# Mutating a minibinder against a Bacteroidota RES domain-containing protein

The target was a RES domain-containing protein from Bacteroidota, possibly a single domain of a longer chain. Its site combined helices and loops, presenting aromatic and aliphatic side chains alongside charged ones. All structures and binding outcomes described here are computational predictions and were not measured in a laboratory.

Target sequence: MDVFRIVQQEIRTRDLSGTGAFKVGGRWNSRGVYMLYTSGNSSLALLENLVHFDRFSVPDKLFLMTLELSDKAPLLLIKDTDYPDHWLQTDQTANRRLGDGWMHANRHLGIRVRSAVNPTDYNYLLNPLFAGFAELVTIKKVTALDLDNRLKGA

Starting binder, 94 residues: MIDKKVFKQYLKLFKKLEKLLEKKDYDQKEAKKIVKEFIKLFNKTPDEDVFPVISNKKGKFGFIFHVIFDDKEYVVMASEYEKKFTAKLTVFKN

Backbone model:
Amino acid sequence: MDVFRIVQQEIRTRDLSGTGAFKVGGRWNSRGVYMLYTSGNSSLALLENLVHFDRFSVPDKLFLMTLELSDKAPLLLIKDTDYPDHWLQTDQTANRRLGDGWMHANRHLGIRVRSAVNPTDYNYLLNPLFAGFAELVTIKKVTALDLDNRLKGA
Amino acid sequence: MIDKKVFKQYLKLFKKLEKLLEKKDYDQKEAKKIVKEFIKLFNKTPDEDVFPVISNKKGKFGFIFHVIFDDKEYVVMASEYEKKFTAKLTVFKN
Repeated sequence: MDVFRIVQQEIRTRDLSGTGAFKVGGRWNSRGVYMLYTSGNSSLALLENLVHFDRFSVPDKLFLMTLELSDKAPLLLIKDTDYPDHWLQTDQTANRRLGDGWMHANRHLGIRVRSAVNPTDYNYLLNPLFAGFAELVTIKKVTALDLDNRLKGA
Repeated sequence: MIDKKVFKQYLKLFKKLEKLLEKKDYDQKEAKKIVKEFIKLFNKTPDEDVFPVISNKKGKFGFIFHVIFDDKEYVVMASEYEKKFTAKLTVFKN
């Protein structure tokens, strides 16, 4: 199956380590925990990036990574009953505790969670420490994105 | 910011690993030895800006190590699964 990730620098299209999330944390990981955030479709990947851009500071170039996950990849699909109460809120403590636990347990290549940006779609949280990661995750292609001018503000 | 003297020791290991990985069929035992040298160096000379992460569970090994110095970021990813050891070094200019 394909999953999607957008980066702002072409050189970063070779980075599957999750170092960015390690440095700053995210909705599902604390600082110091590696996690590679990907989306189940390319439009969601774009939306996940757009919500963080200042209206007047949209990056000049974006690069869409299409990653292929092997059919053998063990994935954990999080049930709706297993989300922390208020997981959509700004306090990420409970979310990060769960995500850190998933990465520490290291039982799956990836975890499927609903997107906070569009809860009808899914994000896939990949564990770059999972043994066999390099065999299970392949960079299928990299596409430079030219954003519609209505998305850049002006 | 990593101490410059500490970074120079890691740089020797980055260069050693880079040279080994130039060959598609590199010696996996030597790659594993070099990854163990990263771990040993961290244990002997810890630095507040250096954070190797190791996952070592029954029959499965994962290792991610990154360091930033000057305008470059060095990332090592390594794993062992079913007796196959793989390693990758990527250097990014920020």

The binder met the site mainly through four strands. Its V53 and I64 lay against target Y34 and L129, its H66 against T19, F22 and Y34, and its M77 against L16, S17 and F133. Binder E73 and F92 shared target R12. At each step, a script mutated the best design so far, called the baseline, and the variant was compared with it.

## Step 1: F51M+H66S

F51M+H66S was disfavored by the calculation. In a binder loop, methionine kept the contact that F51 had made with target F22. On strand 2, H66 had packed against target T19 and F22 and hydrogen-bonded to Y34, whereas serine only grazed T19 and Y34. Binder K57 gained a hydrogen bond to the backbone of target H104, while binder K88 lost its own to that of R14. Losing the histidine ring was a plausible cause, although the mutations were not separated. Neither was kept.

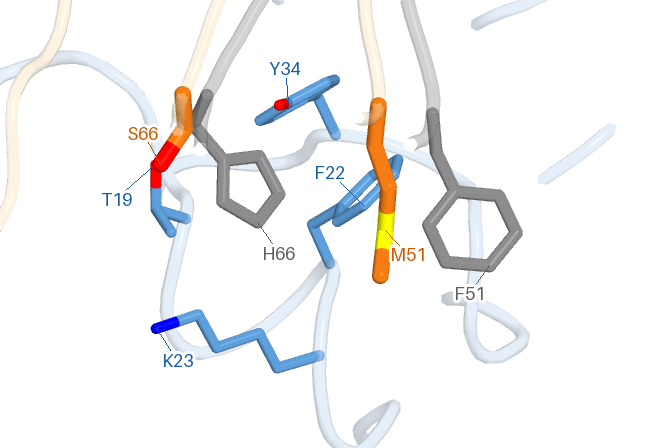
F51M+H66S near target T19, F22, K23 and Y34, with old side chains in gray, new ones in orange and target residues in blue. Each close-up shows one of several predicted models, with close polar atoms joined by dashes; the text goes by what most predictions agree on, which may be fewer bonds.

## Step 2: E73G+F92M

The model judged E73G+F92M far less likely to bind, and the pair was discarded. On strand 3, E73 had formed salt bridges with target R12 and K23; on strand 4, F92 had rested on target I11, R12 and D15. The variant had no reliable placement, so its contacts could not be read. Removing the acid, the ring or both may have undermined the hold around target R12.

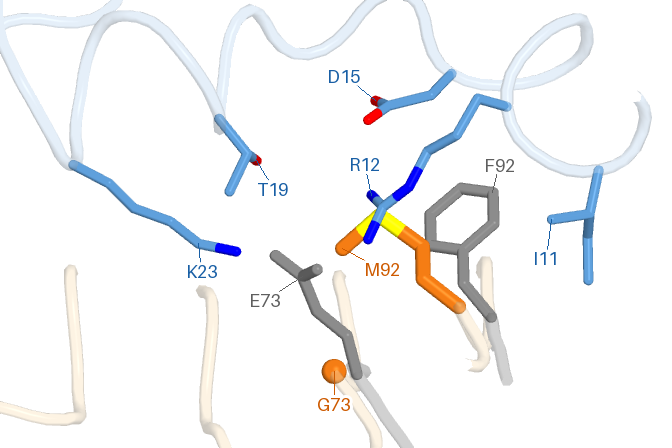
E73G+F92M laid onto the earlier design's pose, beside target I11, R12, D15, T19 and K23.

## Step 3: Y81K

Y81K was favored by the calculation and became the baseline. Lysine on strand 3 packed against target A131, as tyrosine had, and binder K57 gained a hydrogen bond to the backbone of target H104. A flexible chain with a charged tip may have suited this spot better than a ring, but the local contacts did not explain the gain.

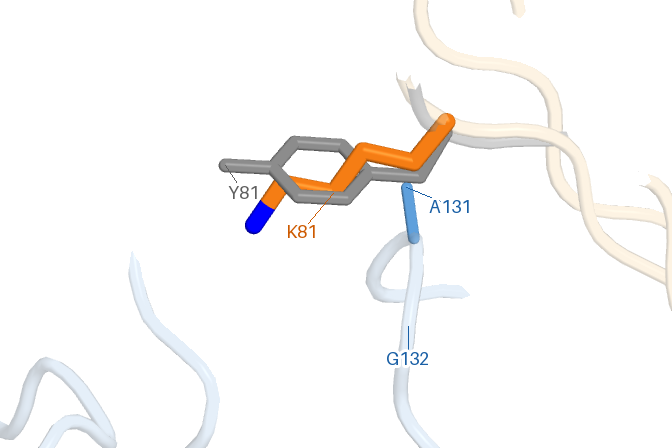
Y81K beside target A131 and G132.

## Step 4: I64N

With I64N, predicted binding became far less likely. The isoleucine on strand 2 had fitted against target Y34, P128 and L129, and with asparagine the model could not settle on a complex. An amide needs hydrogen-bond partners, which this largely nonpolar patch probably could not supply. I64 was retained.

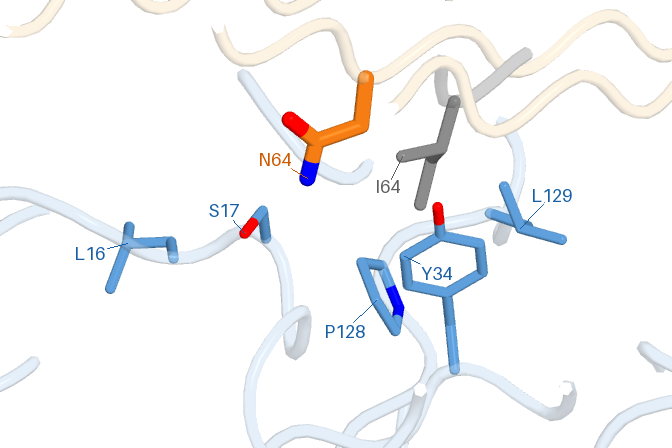
I64N with target L16, S17, Y34, P128 and L129.

## Step 5: E73Q+F92M

The calculation strongly disfavored E73Q+F92M. Glutamine, similar in size to glutamate but neutral, gave up the salt bridges and merely brushed target R12, T19 and K23. Methionine kept target R12 and D15 but lost I11. Elsewhere, binder H66 shifted from target F22 to K23, binder I64 and M77 reached target S17 and P128 respectively, and binder N94 lost its hydrogen bond to target R12.

The result was consistent with a need for negative charge at binder position 73, but F92M had accompanied both substitutions there and could have contributed each time. The baseline stood.

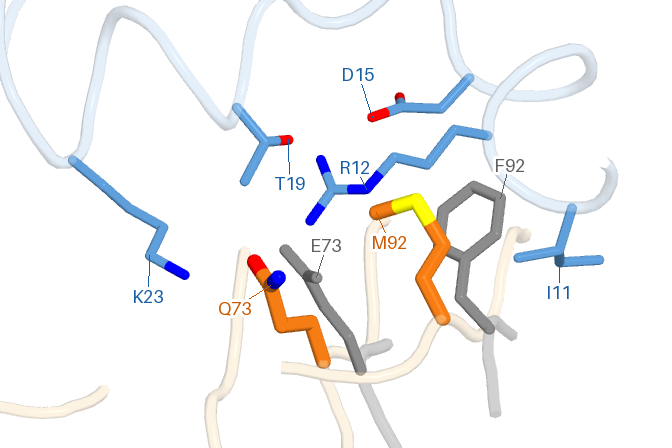
E73Q+F92M near target I11, R12, D15, T19 and K23.

## Step 6: S55F+T90N

S55F+T90N was far more likely to bind, by the model, and both mutations were carried forward. On strand 1, phenylalanine replaced the serine's hydrogen bond to target N106 with packing against the same residue. On strand 4, T90 had scarcely reached target R14, whereas asparagine hydrogen-bonded to its backbone. Binder K57 lost its bond to target H104. The added nonpolar surface, the new backbone bond or both could have accounted for the gain.

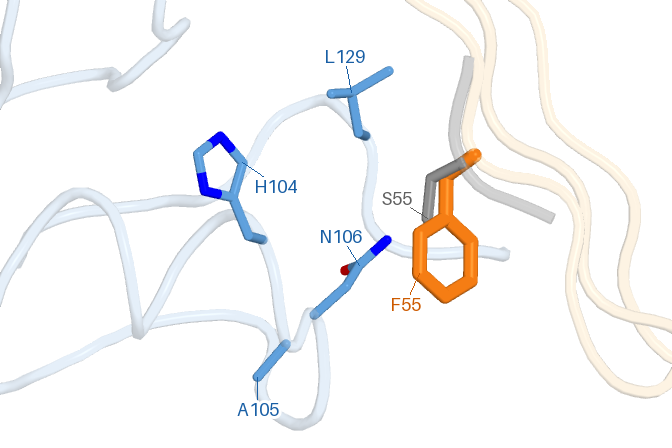
S55F beside target H104, A105, N106 and L129.

## Step 7: F92L

F92L lowered the predicted likelihood of binding and was dropped. Leucine touched target I11, R12 and D15, just as phenylalanine had, but binder H66 stopped packing on target Y34 and binder K88 lost its bond to the backbone of target R14. A flat ring may have seated the binder better here than a smaller, branched chain.

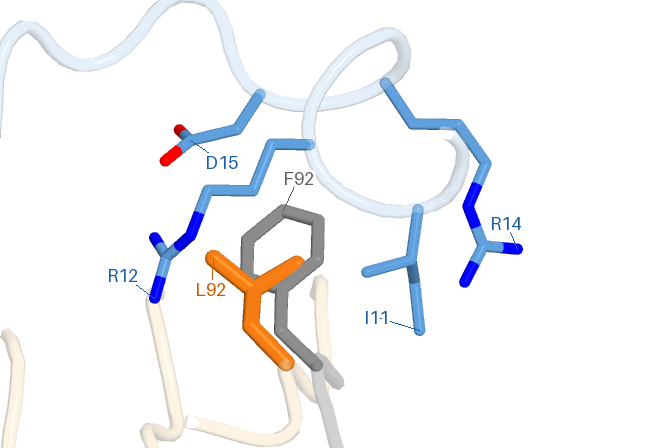
F92L against target I11, R12, R14 and D15.

## Step 8: T86K

The calculation disfavored T86K. Threonine on strand 4 had only skimmed target A134 and E135. Lysine packed on A134, and binder K81 reached target G132, but binder H66 lost its packing on target Y34. The added contacts may not have made up for that loss, or for removing a β-branched residue well suited to a strand. T86 stayed.

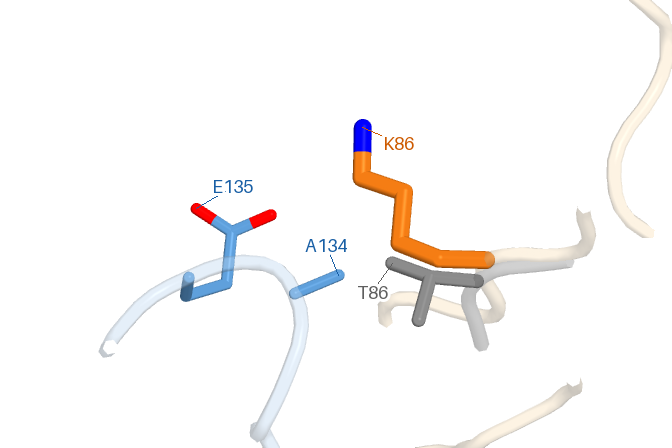
T86K near target A134 and E135.

## Step 9: P46K+K83G

P46K+K83G left predicted binding about the same. Both positions lay in binder loops and had no lasting contact with the target before or after mutation, which probably explained the indifference. The pair was not adopted.

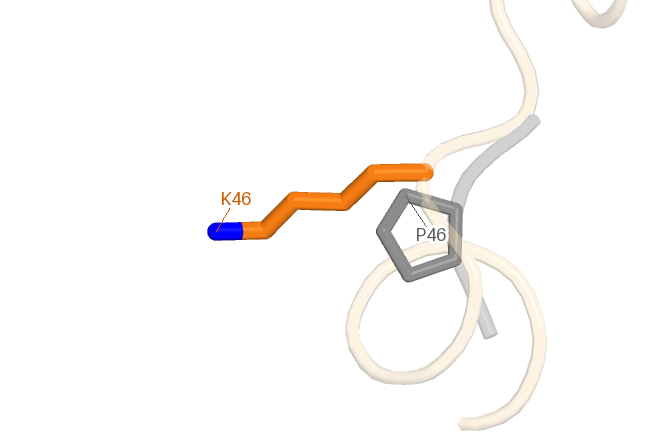
P46K, with no target residue close enough to be drawn.

## Step 10: F55N

By the model, F55N made binding less likely, so F55 remained. Asparagine still packed against target N106, but offered a small polar amide in place of a broad hydrophobic ring. This suggested that touching N106 was not enough, and that the character of the side chain mattered.

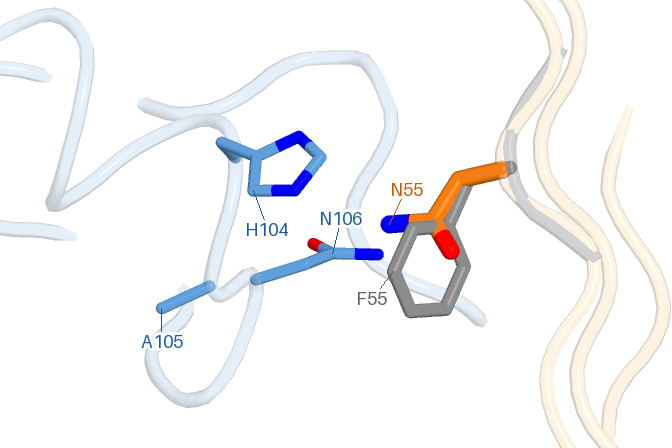
F55N beside target H104, A105 and N106.

## Step 11: F63M

The calculation favored F63M, which joined the baseline. Old and new side chains on strand 2 alike made only glancing contact with target L129, and binder H66 lost its packing on target Y34. The contacts did not account for the improvement, though an effect on the binder's own packing was conceivable. Evidently that particular H66 contact could be lost without an overall predicted penalty.

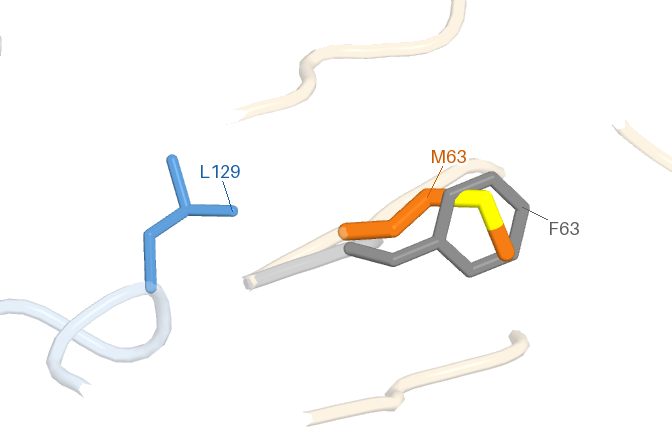
F63M near target L129.

## Step 12: K88R

K88R was disfavored in the calculation despite preserving the charge. Lysine on strand 4 had hydrogen-bonded to the backbone of target R14, while arginine only brushed target R14, L16 and I139. Binder H66 also lost its packing on target T19 and F22 and its hydrogen bond to Y34. The bulkier guanidinium group may have fitted poorly and shifted the sheet. K88 was kept.

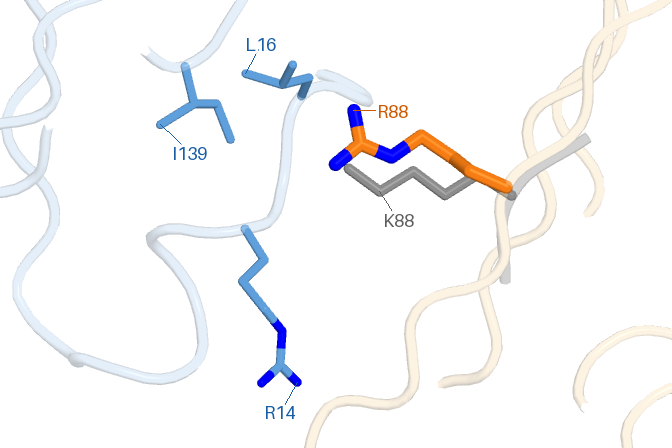
K88R with target R14, L16 and I139.

## Step 13: I64Y

I64Y made the binder far less likely to bind, by the model, and was rejected. No dependable arrangement emerged to replace the isoleucine's packing on target Y34, P128 and L129. Together with I64N, this suggested a snug nonpolar patch that accepted neither a polar amide nor a large, hydroxyl-bearing ring.

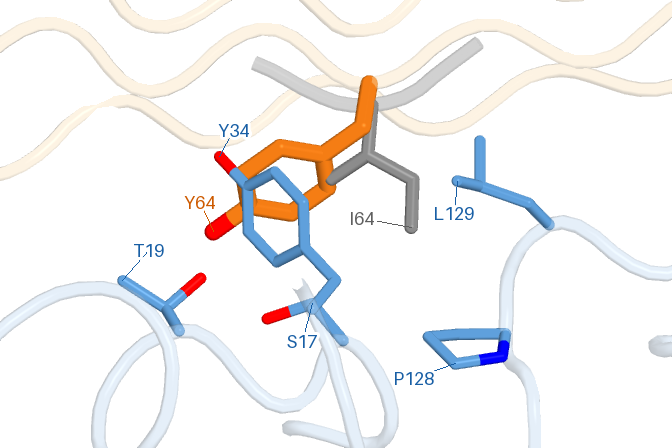
I64Y laid onto the earlier design's pose, among target S17, T19, Y34, P128 and L129.

## Step 14: T86K+F92L

T86K+F92L was heavily disfavored by the calculation. Where threonine had grazed target A134, lysine now packed on E135 and formed a salt bridge with it. Leucine, however, kept only target D15, losing I11 and R12. Binder I64 reached target S17, while binder H66 lost its hold on target T19, F22 and Y34. Each mutation had been disfavored alone on an earlier baseline, and the new salt bridge did not rescue the pair. Neither was adopted.

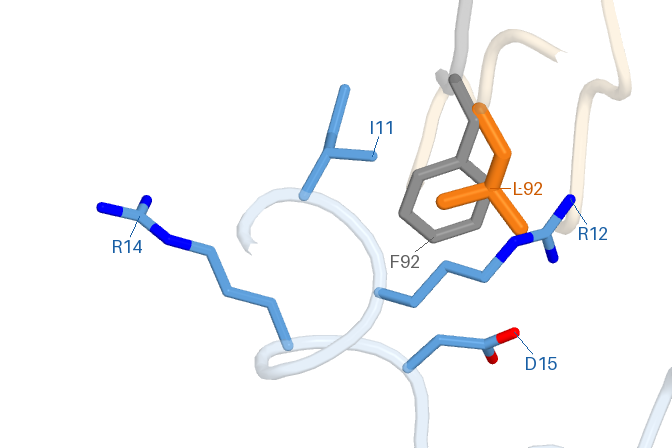
F92L beside target I11, R12, R14 and D15.

## Step 15: K81M

Predicted binding fell with K81M, and lysine stayed. Methionine packed against target A131 as lysine had, so the contacts left the difference unexplained. Since lysine had outperformed both tyrosine and this similarly flexible but neutral chain, its charge or polarity was the likelier advantage.

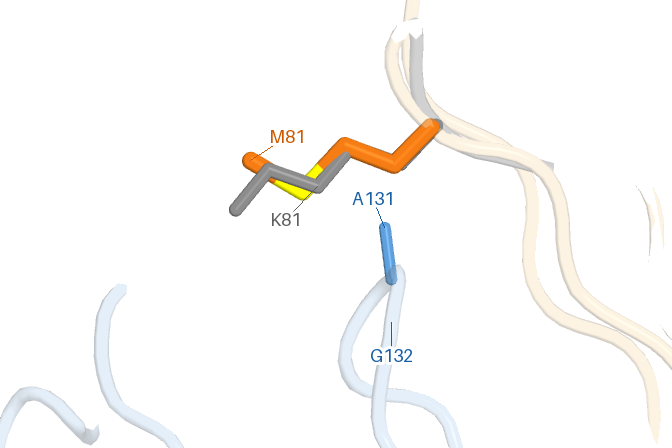
K81M near target A131 and G132.

## Step 16: F55V

F55V made little difference to the calculation, and F55 was retained. Valine packed against target L129 instead of N106, and binder K81 gained contact with target G132. With asparagine disfavored and valine tolerated, binder position 55 appeared to need hydrophobic character more than an aromatic ring.

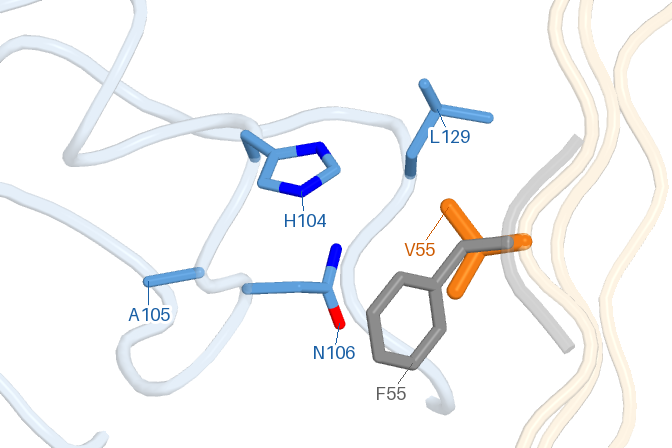
F55V with target H104, A105, N106 and L129.

## The final design

The best design was S55F+F63M+Y81K+T90N. It was far more likely to bind than the starting design, by the model, and its interface was predicted with confidence.

Final sequence: MIDKKVFKQYLKLFKKLEKLLEKKDYDQKEAKKIVKEFIKLFNKTPDEDVFPVIFNKKGKFGMIFHVIFDDKEYVVMASEKEKKFTAKLNVFKN

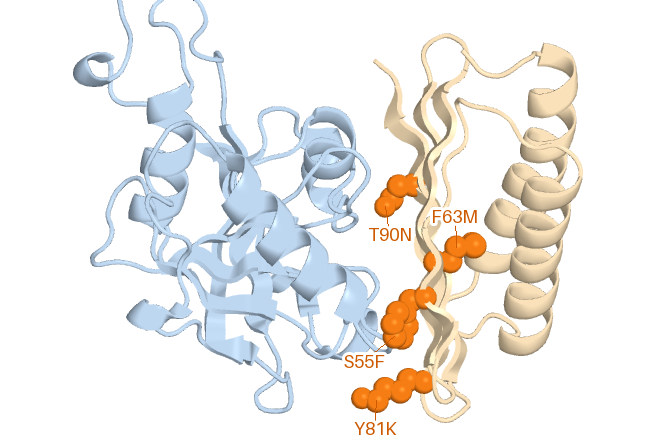
The final complex, with the target in pale blue, the binder in pale orange and the side chains that differ from the start as orange spheres.

## What the predictions favored

The predictions favored a compact hydrophobic residue, isoleucine, at binder position 64 against target Y34, P128 and L129, with a nonpolar side chain at binder position 55 near target N106 and L129. Around target R12, they favored phenylalanine at binder position 92 and apparently an acid at 73, although the latter was never tested alone. Binder H66 seemed important against target T19, F22 and Y34, on evidence from paired or indirect changes.

The backbone of target R14 was best served by binder K88 and N90, the latter introduced only alongside S55F. Lysine was preferred at binder position 81 and methionine at 63, for reasons the contacts did not reveal. Binder V53, K60, M77 and K84 also supported the modelled interface but were never varied.

The substitutions to avoid, by these predictions, were asparagine or tyrosine at binder position 64, asparagine at 55, methionine at 81, lysine at 86, arginine at 88 and leucine at 92, along with neutralizing E73 while replacing F92.